Side-chain swaps in a minibinder against the flagellar chaperone FliS

The target was the flagellar secretion chaperone FliS from Colwelliaceae: MTHASLKKYQQVNKSAAQEASPYQLVAMLFQKLLDNIATAKGAITQKNYAKKGTELSNAIAIIGVLEASLDFEQGGEISNNLASIYAFCSQELLAASASNDIDKLNEVAQVLIPIKSGWSDIPLESQDKVSF

The starting design was a minibinder of 94 residues: SERDKRRRIRELRRGIRRARRQLRRVARGEGPFSSEAHRIFMYPILEGYIAIFERKIRRLAEEGADEEEVEELRRELEELRREYEEAYRRFRAQ

The site on FliS was mostly helical, with a hydrophobic strip that included I78, L82, I85, F88, V111, P114 and I115. Polar target residues such as E77, N81, K104 and E107 lined its edges. The binder laid its second helix along this strip, while its first helix and the connecting loop approached the end near target E77.

Every structure and binding effect described here was computed, and none was measured. Each round applied one or more swaps to the incumbent, the best design up to that point.

Round 1 tried P44W in the binder's second helix, where the proline rested against target P114 and G118. The variant was predicted to bind far worse and was dropped. It could not be placed reliably on FliS, so its contacts were unknown, but tryptophan was probably too bulky for so close an approach.

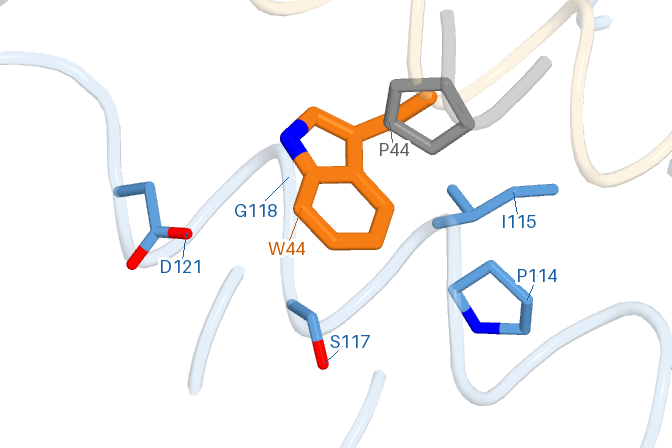
P44W, with the old side chain gray, the new one orange, and target P114, I115, S117, G118 and D121 blue. The close-ups each come from a single predicted structure, whose polar contacts are dashed; only those that persist from model to model count as bonds in the text.

Round 2 made P32Q in the binder's loop, where the proline only grazed target E77. This design was expected to be a much stronger binder and became the incumbent. Q32 hydrogen-bonded to the backbone of target G75 and E77, and binder Q22 gained a hydrogen bond to E77. Glutamine's reach and hydrogen-bond donors, both lacking in proline, likely secured this end of the interface.

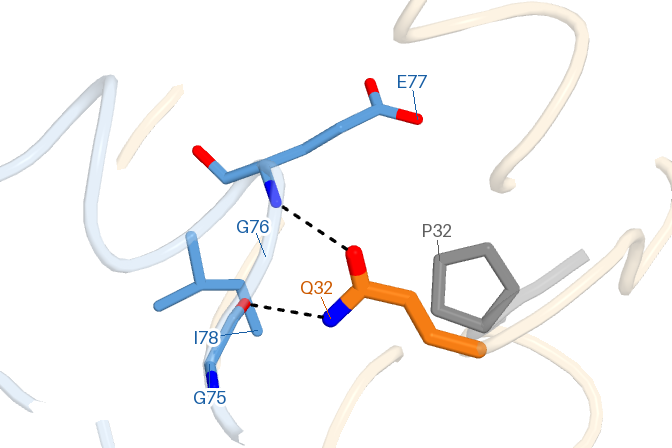
P32Q beside target G75, G76, E77 and I78.

Round 3 returned to the proline lying against target P114 and G118, this time with P44G. The swap was predicted to be beneficial and was kept alongside P32Q. G44 itself only brushed target P114 and I115, but binder Q32, I45 and A51 gained contacts with target I78, I115 and V111, respectively. Removing the side chain may have let the helix settle closer, which would also fit the tryptophan result.

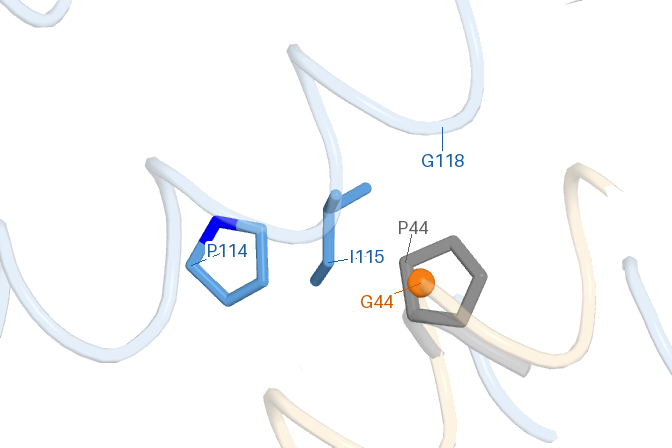
P44G opposite target P114, I115 and G118.

Round 4 tested I52V, shortening a second-helix side chain that touched target F88 and V111. The change was computed to be unfavorable, so isoleucine stayed. Valine reached both of those residues too, leaving no clear explanation in the contacts.

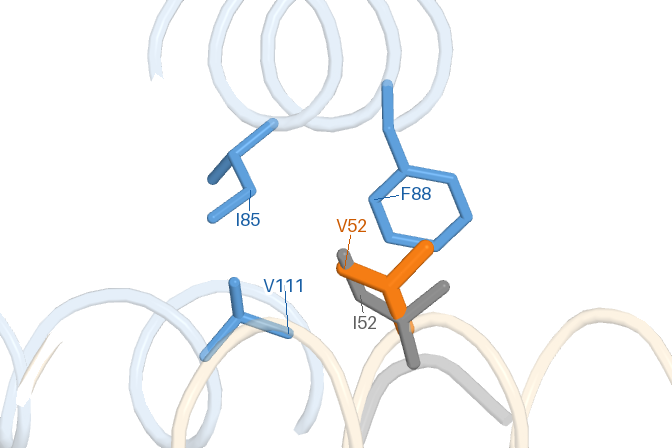
I52V with target I85, F88 and V111.

In round 5, E47F replaced a second-helix glutamate that lay against target P114. The result was expected to be a much weaker binder and was discarded. Phenylalanine still met P114 and found no other partner. The contacts did not explain the drop, though a charged side chain may suit this position better than an aromatic ring.

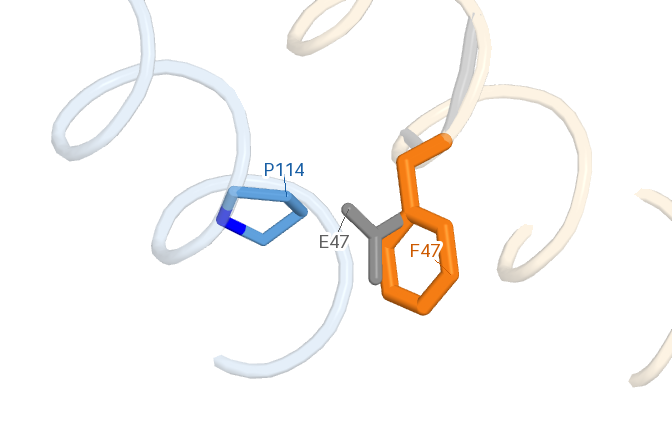
E47F next to target P114.

Round 6 introduced A37P near the start of the second helix, where alanine lightly touched target I122, S126 and V130. It was predicted to be neutral and was not kept. Proline sat more firmly against S126 and V130, and binder I40 reached target I122, but binder I45 lost target I115. These shifts may have cancelled out.

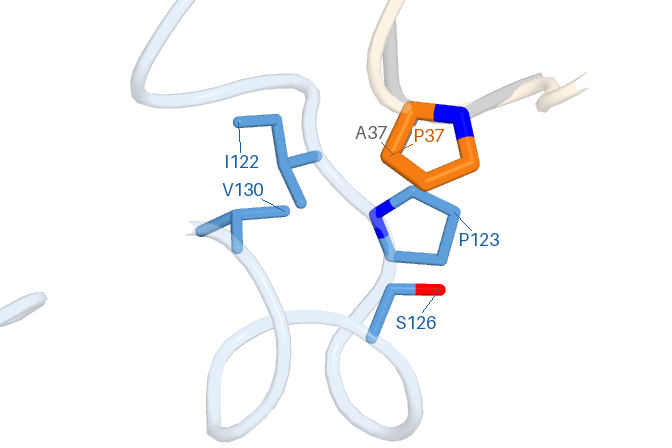
A37P among target I122, P123, S126 and V130.

Round 7 combined M42E, E47W and K56E along the second helix. The methionine had skimmed target I78 and N81, the glutamate had met P114, and the lysine had leaned on F88. By the model, this variant was far less likely to bind, and the incumbent stood. No dependable bound arrangement emerged. No single swap could be blamed, although E47W echoed the aromatic substitution of round 5.

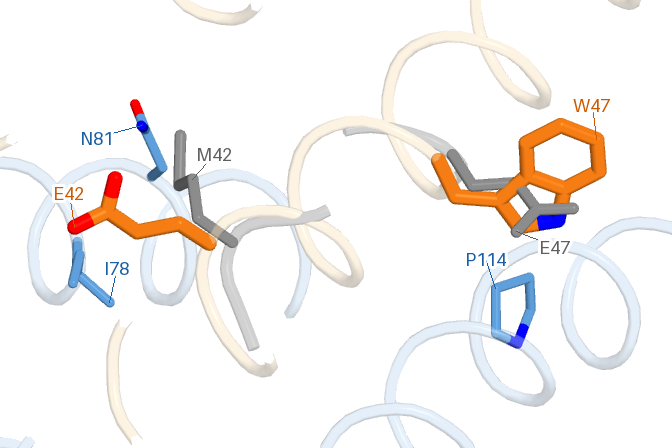
E47W and M42E with target I78, N81 and P114.

Round 8 tried I40T at a second-helix position contacting target G118, D121 and P123. Predicted binding was essentially unchanged, and the swap was set aside. Threonine retained only D121, while binder E36 picked up target P123 and binder F41 picked up target I122. The neighbours apparently made up for the smaller side chain.

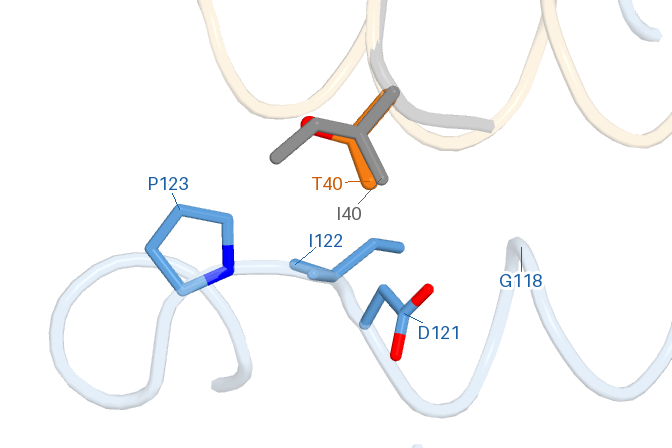
I40T near target G118, D121, I122 and P123.

Round 9 brought together R25K, F33K and G44A. Binder R25, in the first helix, had formed a salt bridge with target E77. F33 in the loop had covered target E77 and I78, and G44 had brushed target P114 and I115. The set was computed to be strongly unfavorable and was dropped. K25 preserved the salt bridge and A44 made only light contacts, but K33 merely grazed target Q74, and binder Q32 lost its backbone hydrogen bonds. A dislodged loop was a plausible cause, as was crowding at position 44, but neither was isolated.

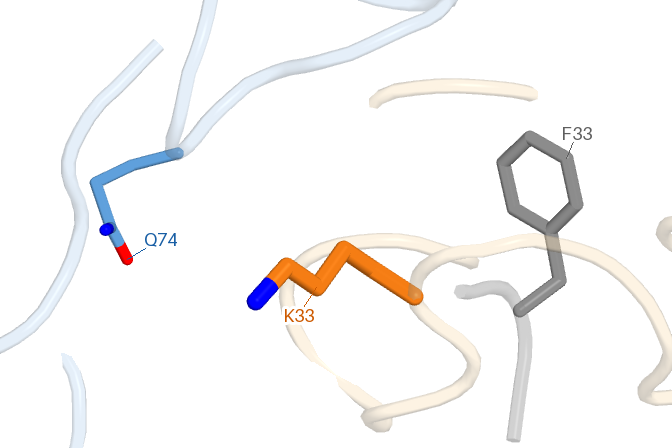
F33K near target Q74, with the old binder laid onto the new pose.

Round 10 made H38M in the second helix, where histidine nestled against target I78 and F132. The design was predicted to bind worse, so histidine remained. Methionine kept both partners, while binder Q32 lost target I78 and binder I40 gained target I122. The flat, polar ring may have fitted better than a flexible chain, but the contacts did not settle this.

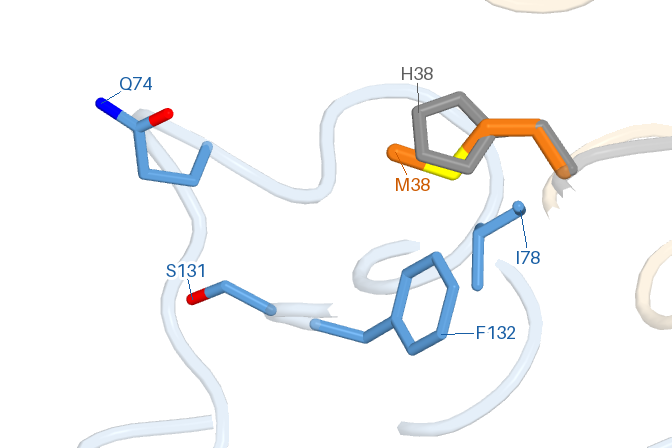
H38M with target Q74, I78, S131 and F132.

Round 11 grouped F33M, I40V and A51V. On the target, the phenylalanine had touched E77 and I78, the isoleucine G118, D121 and P123, and the alanine V111. Together the swaps were predicted to be neutral, and none was retained. M33 held target I78, V40 met D121 and I122, and V51 added Q110. Binder Q32 shifted its hydrogen bonding to the backbone of target Q74, suggesting that the loop could attach in more than one way.

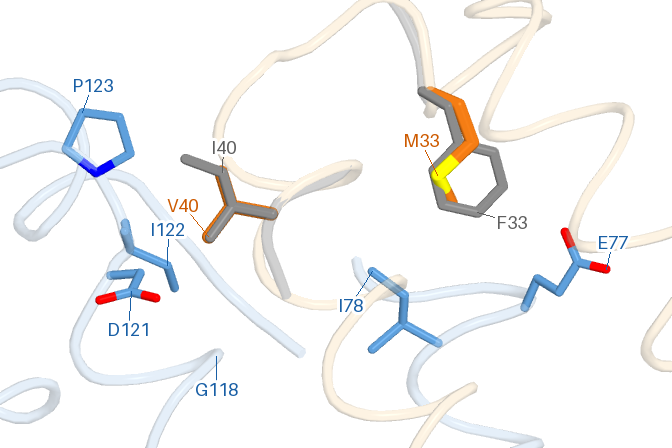
I40V and F33M with target E77, I78, G118, D121, I122 and P123.

Round 12 tested R58L, late in the second helix, where arginine formed a salt bridge with target E107. The variant was expected to bind about as well as the incumbent, which stayed. Leucine hardly reached E107. That bridge probably contributed little, perhaps because binder R55 also paired with E107.

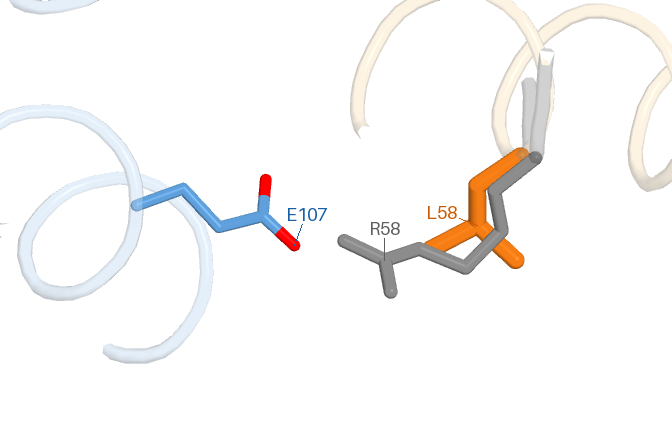
R58L beside target E107.

Round 13 reversed a charge with E36K, early in the second helix, where glutamate made only glancing contact with target P123. The computed effect was neutral, and glutamate was left in place. Lysine found no lasting partner on FliS, consistent with a peripheral position.

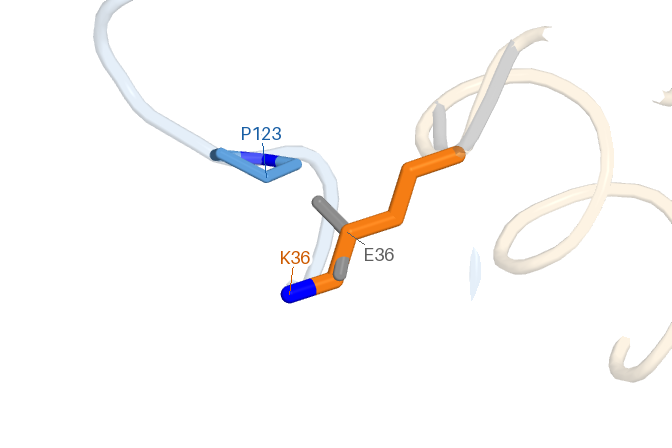
E36K near target P123.

In round 14, F41Q replaced a second-helix ring surrounded by target I78, L82, I115, G118, W119 and F132. The swap was predicted to be deleterious and was rejected. Glutamine kept I78 and W119 and reached I122 and V130, but gave up the rest, and binder H38 lost target F132. A polar amide was likely a poor filling for this hydrophobic pocket.

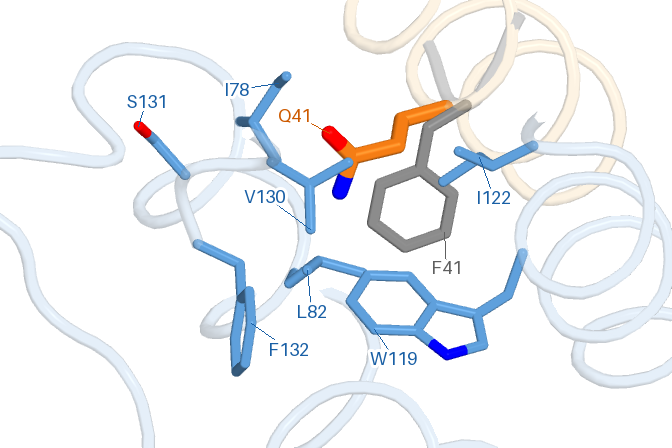
F41Q among target I78, L82, W119, I122, V130 and F132.

Round 15 combined I40T, R55I and E69A. Binder I40 had touched target G118, D121 and P123. R55, in the second helix, had lain against target F88 and formed salt bridges with E92 and E107, close to the like-charged K104. E69, in the binder's third helix, had no persistent target contact. The design was predicted to bind better, and all three swaps entered the incumbent.

T40 kept target D121, I55 rested on target F88 and E107, and A69 stayed clear of the interface. Binder Y49 moved its hydrogen bond from target N81 to S84. Isoleucine may have relieved repulsion from K104 while still covering F88. I40T alone had been neutral, but no variant separated R55I from E69A, so the gain belonged to the set.

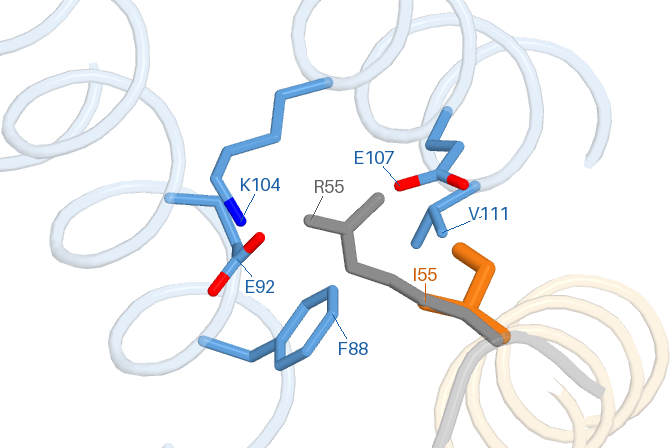
R55I with target F88, E92, K104, E107 and V111.

Round 16 applied E36N, I45H and E47R to the second helix. Binder E36 had contacted target P123, I45 had sat against I78, N81 and L82, and E47 had met P114. The combination was predicted to be strongly deleterious and went no further. N36 lost touch with FliS, H45 kept the old partners and added target I115, and R47 stayed on P114. Burying a polar ring or reversing the charge at position 47 could each have been costly, but their effects could not be separated.

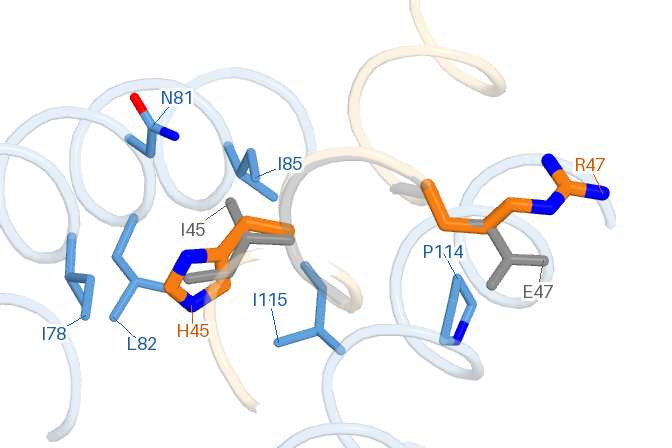
I45H and E47R with target I78, N81, L82, I85, P114 and I115.

Round 17 tried Y49S in the second helix, where tyrosine lay across target N81 and I85 and hydrogen-bonded to S84. By the model, the variant was about as likely to bind, and tyrosine stayed. Serine only skimmed N81 and I85. The contacts did not reveal why losing the ring cost so little.

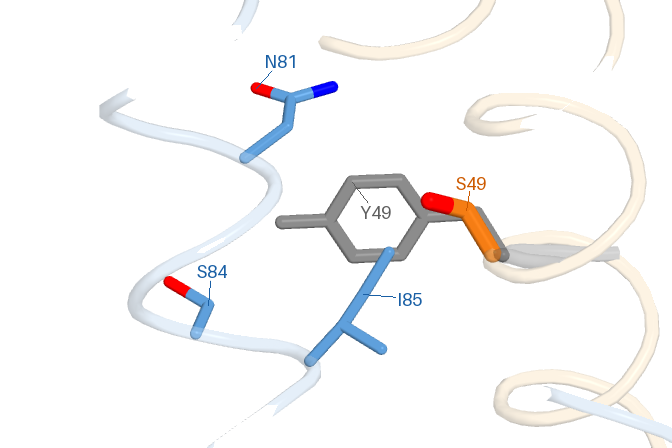
Y49S opposite target N81, S84 and I85.

Round 18 made Q22V in the first helix, replacing a glutamine hydrogen-bonded to target E77 and N81. It was computed to be neutral and was not adopted. Valine leaned on E77, while binder M42 met target N81 and binder Y49 regained hydrogen bonding to it, possibly compensating.

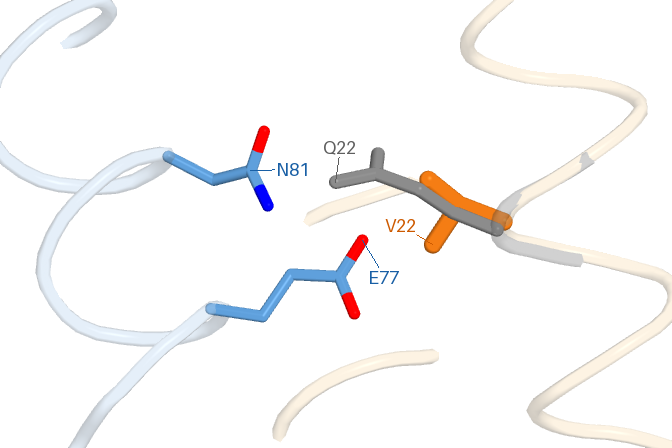
Q22V beside target E77 and N81.

Round 19 tested I52S, where the binder's isoleucine now touched target I85, F88 and V111. Binding was predicted to be about the same, and the incumbent held. Serine retained only F88. Valine had fared worse here in an earlier incumbent, so a simple need for bulk could not explain both results, and the surrounding swaps may have mattered.

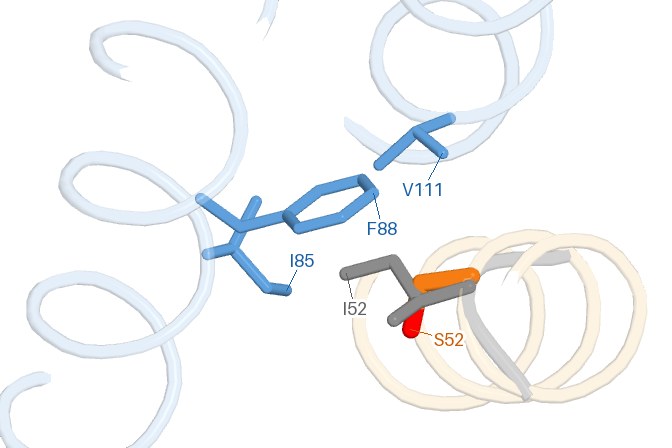
I52S with target I85, F88 and V111.

The best design overall came from round 15 and carried P32Q, I40T, P44G, R55I and E69A. It had a confidently modelled interface and was expected to be a much stronger binder than the start. Its sequence was: SERDKRRRIRELRRGIRRARRQLRRVARGEGQFSSEAHRTFMYGILEGYIAIFEIKIRRLAEEGADEEAVEELRRELEELRREYEEAYRRFRAQ

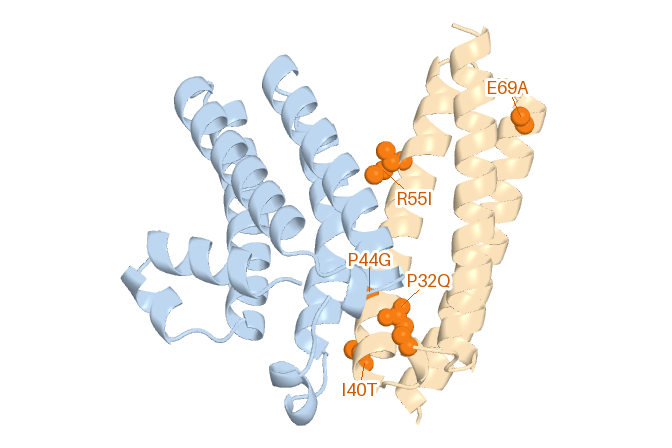
The final complex, with FliS pale blue, the binder pale orange, and side chains that differ from the start as orange spheres.

The predictions favored a helix lying close along the hydrophobic strip of FliS, with glycine at binder position 44 opposite target P114 and phenylalanine at 41 in the pocket by target W119. In the binder's loop they favored glutamine at 32, able to hydrogen-bond to the target backbone around G75 and E77. They also preferred histidine to methionine at binder 38, and glutamate to phenylalanine at 47. Combined swaps gave less direct support for hydrophobic side chains at binder 33 and 45, against target I78, and at 55, against target F88.

Binder positions 22, 36, 37, 40, 49 and 58 tolerated the single swaps tried, while 52 gave mixed results. The changes to avoid, by these predictions, were bulk at 44, an aromatic ring at 47, a polar side chain at 41 and, more tentatively, charged or polar replacements at 33 and 45.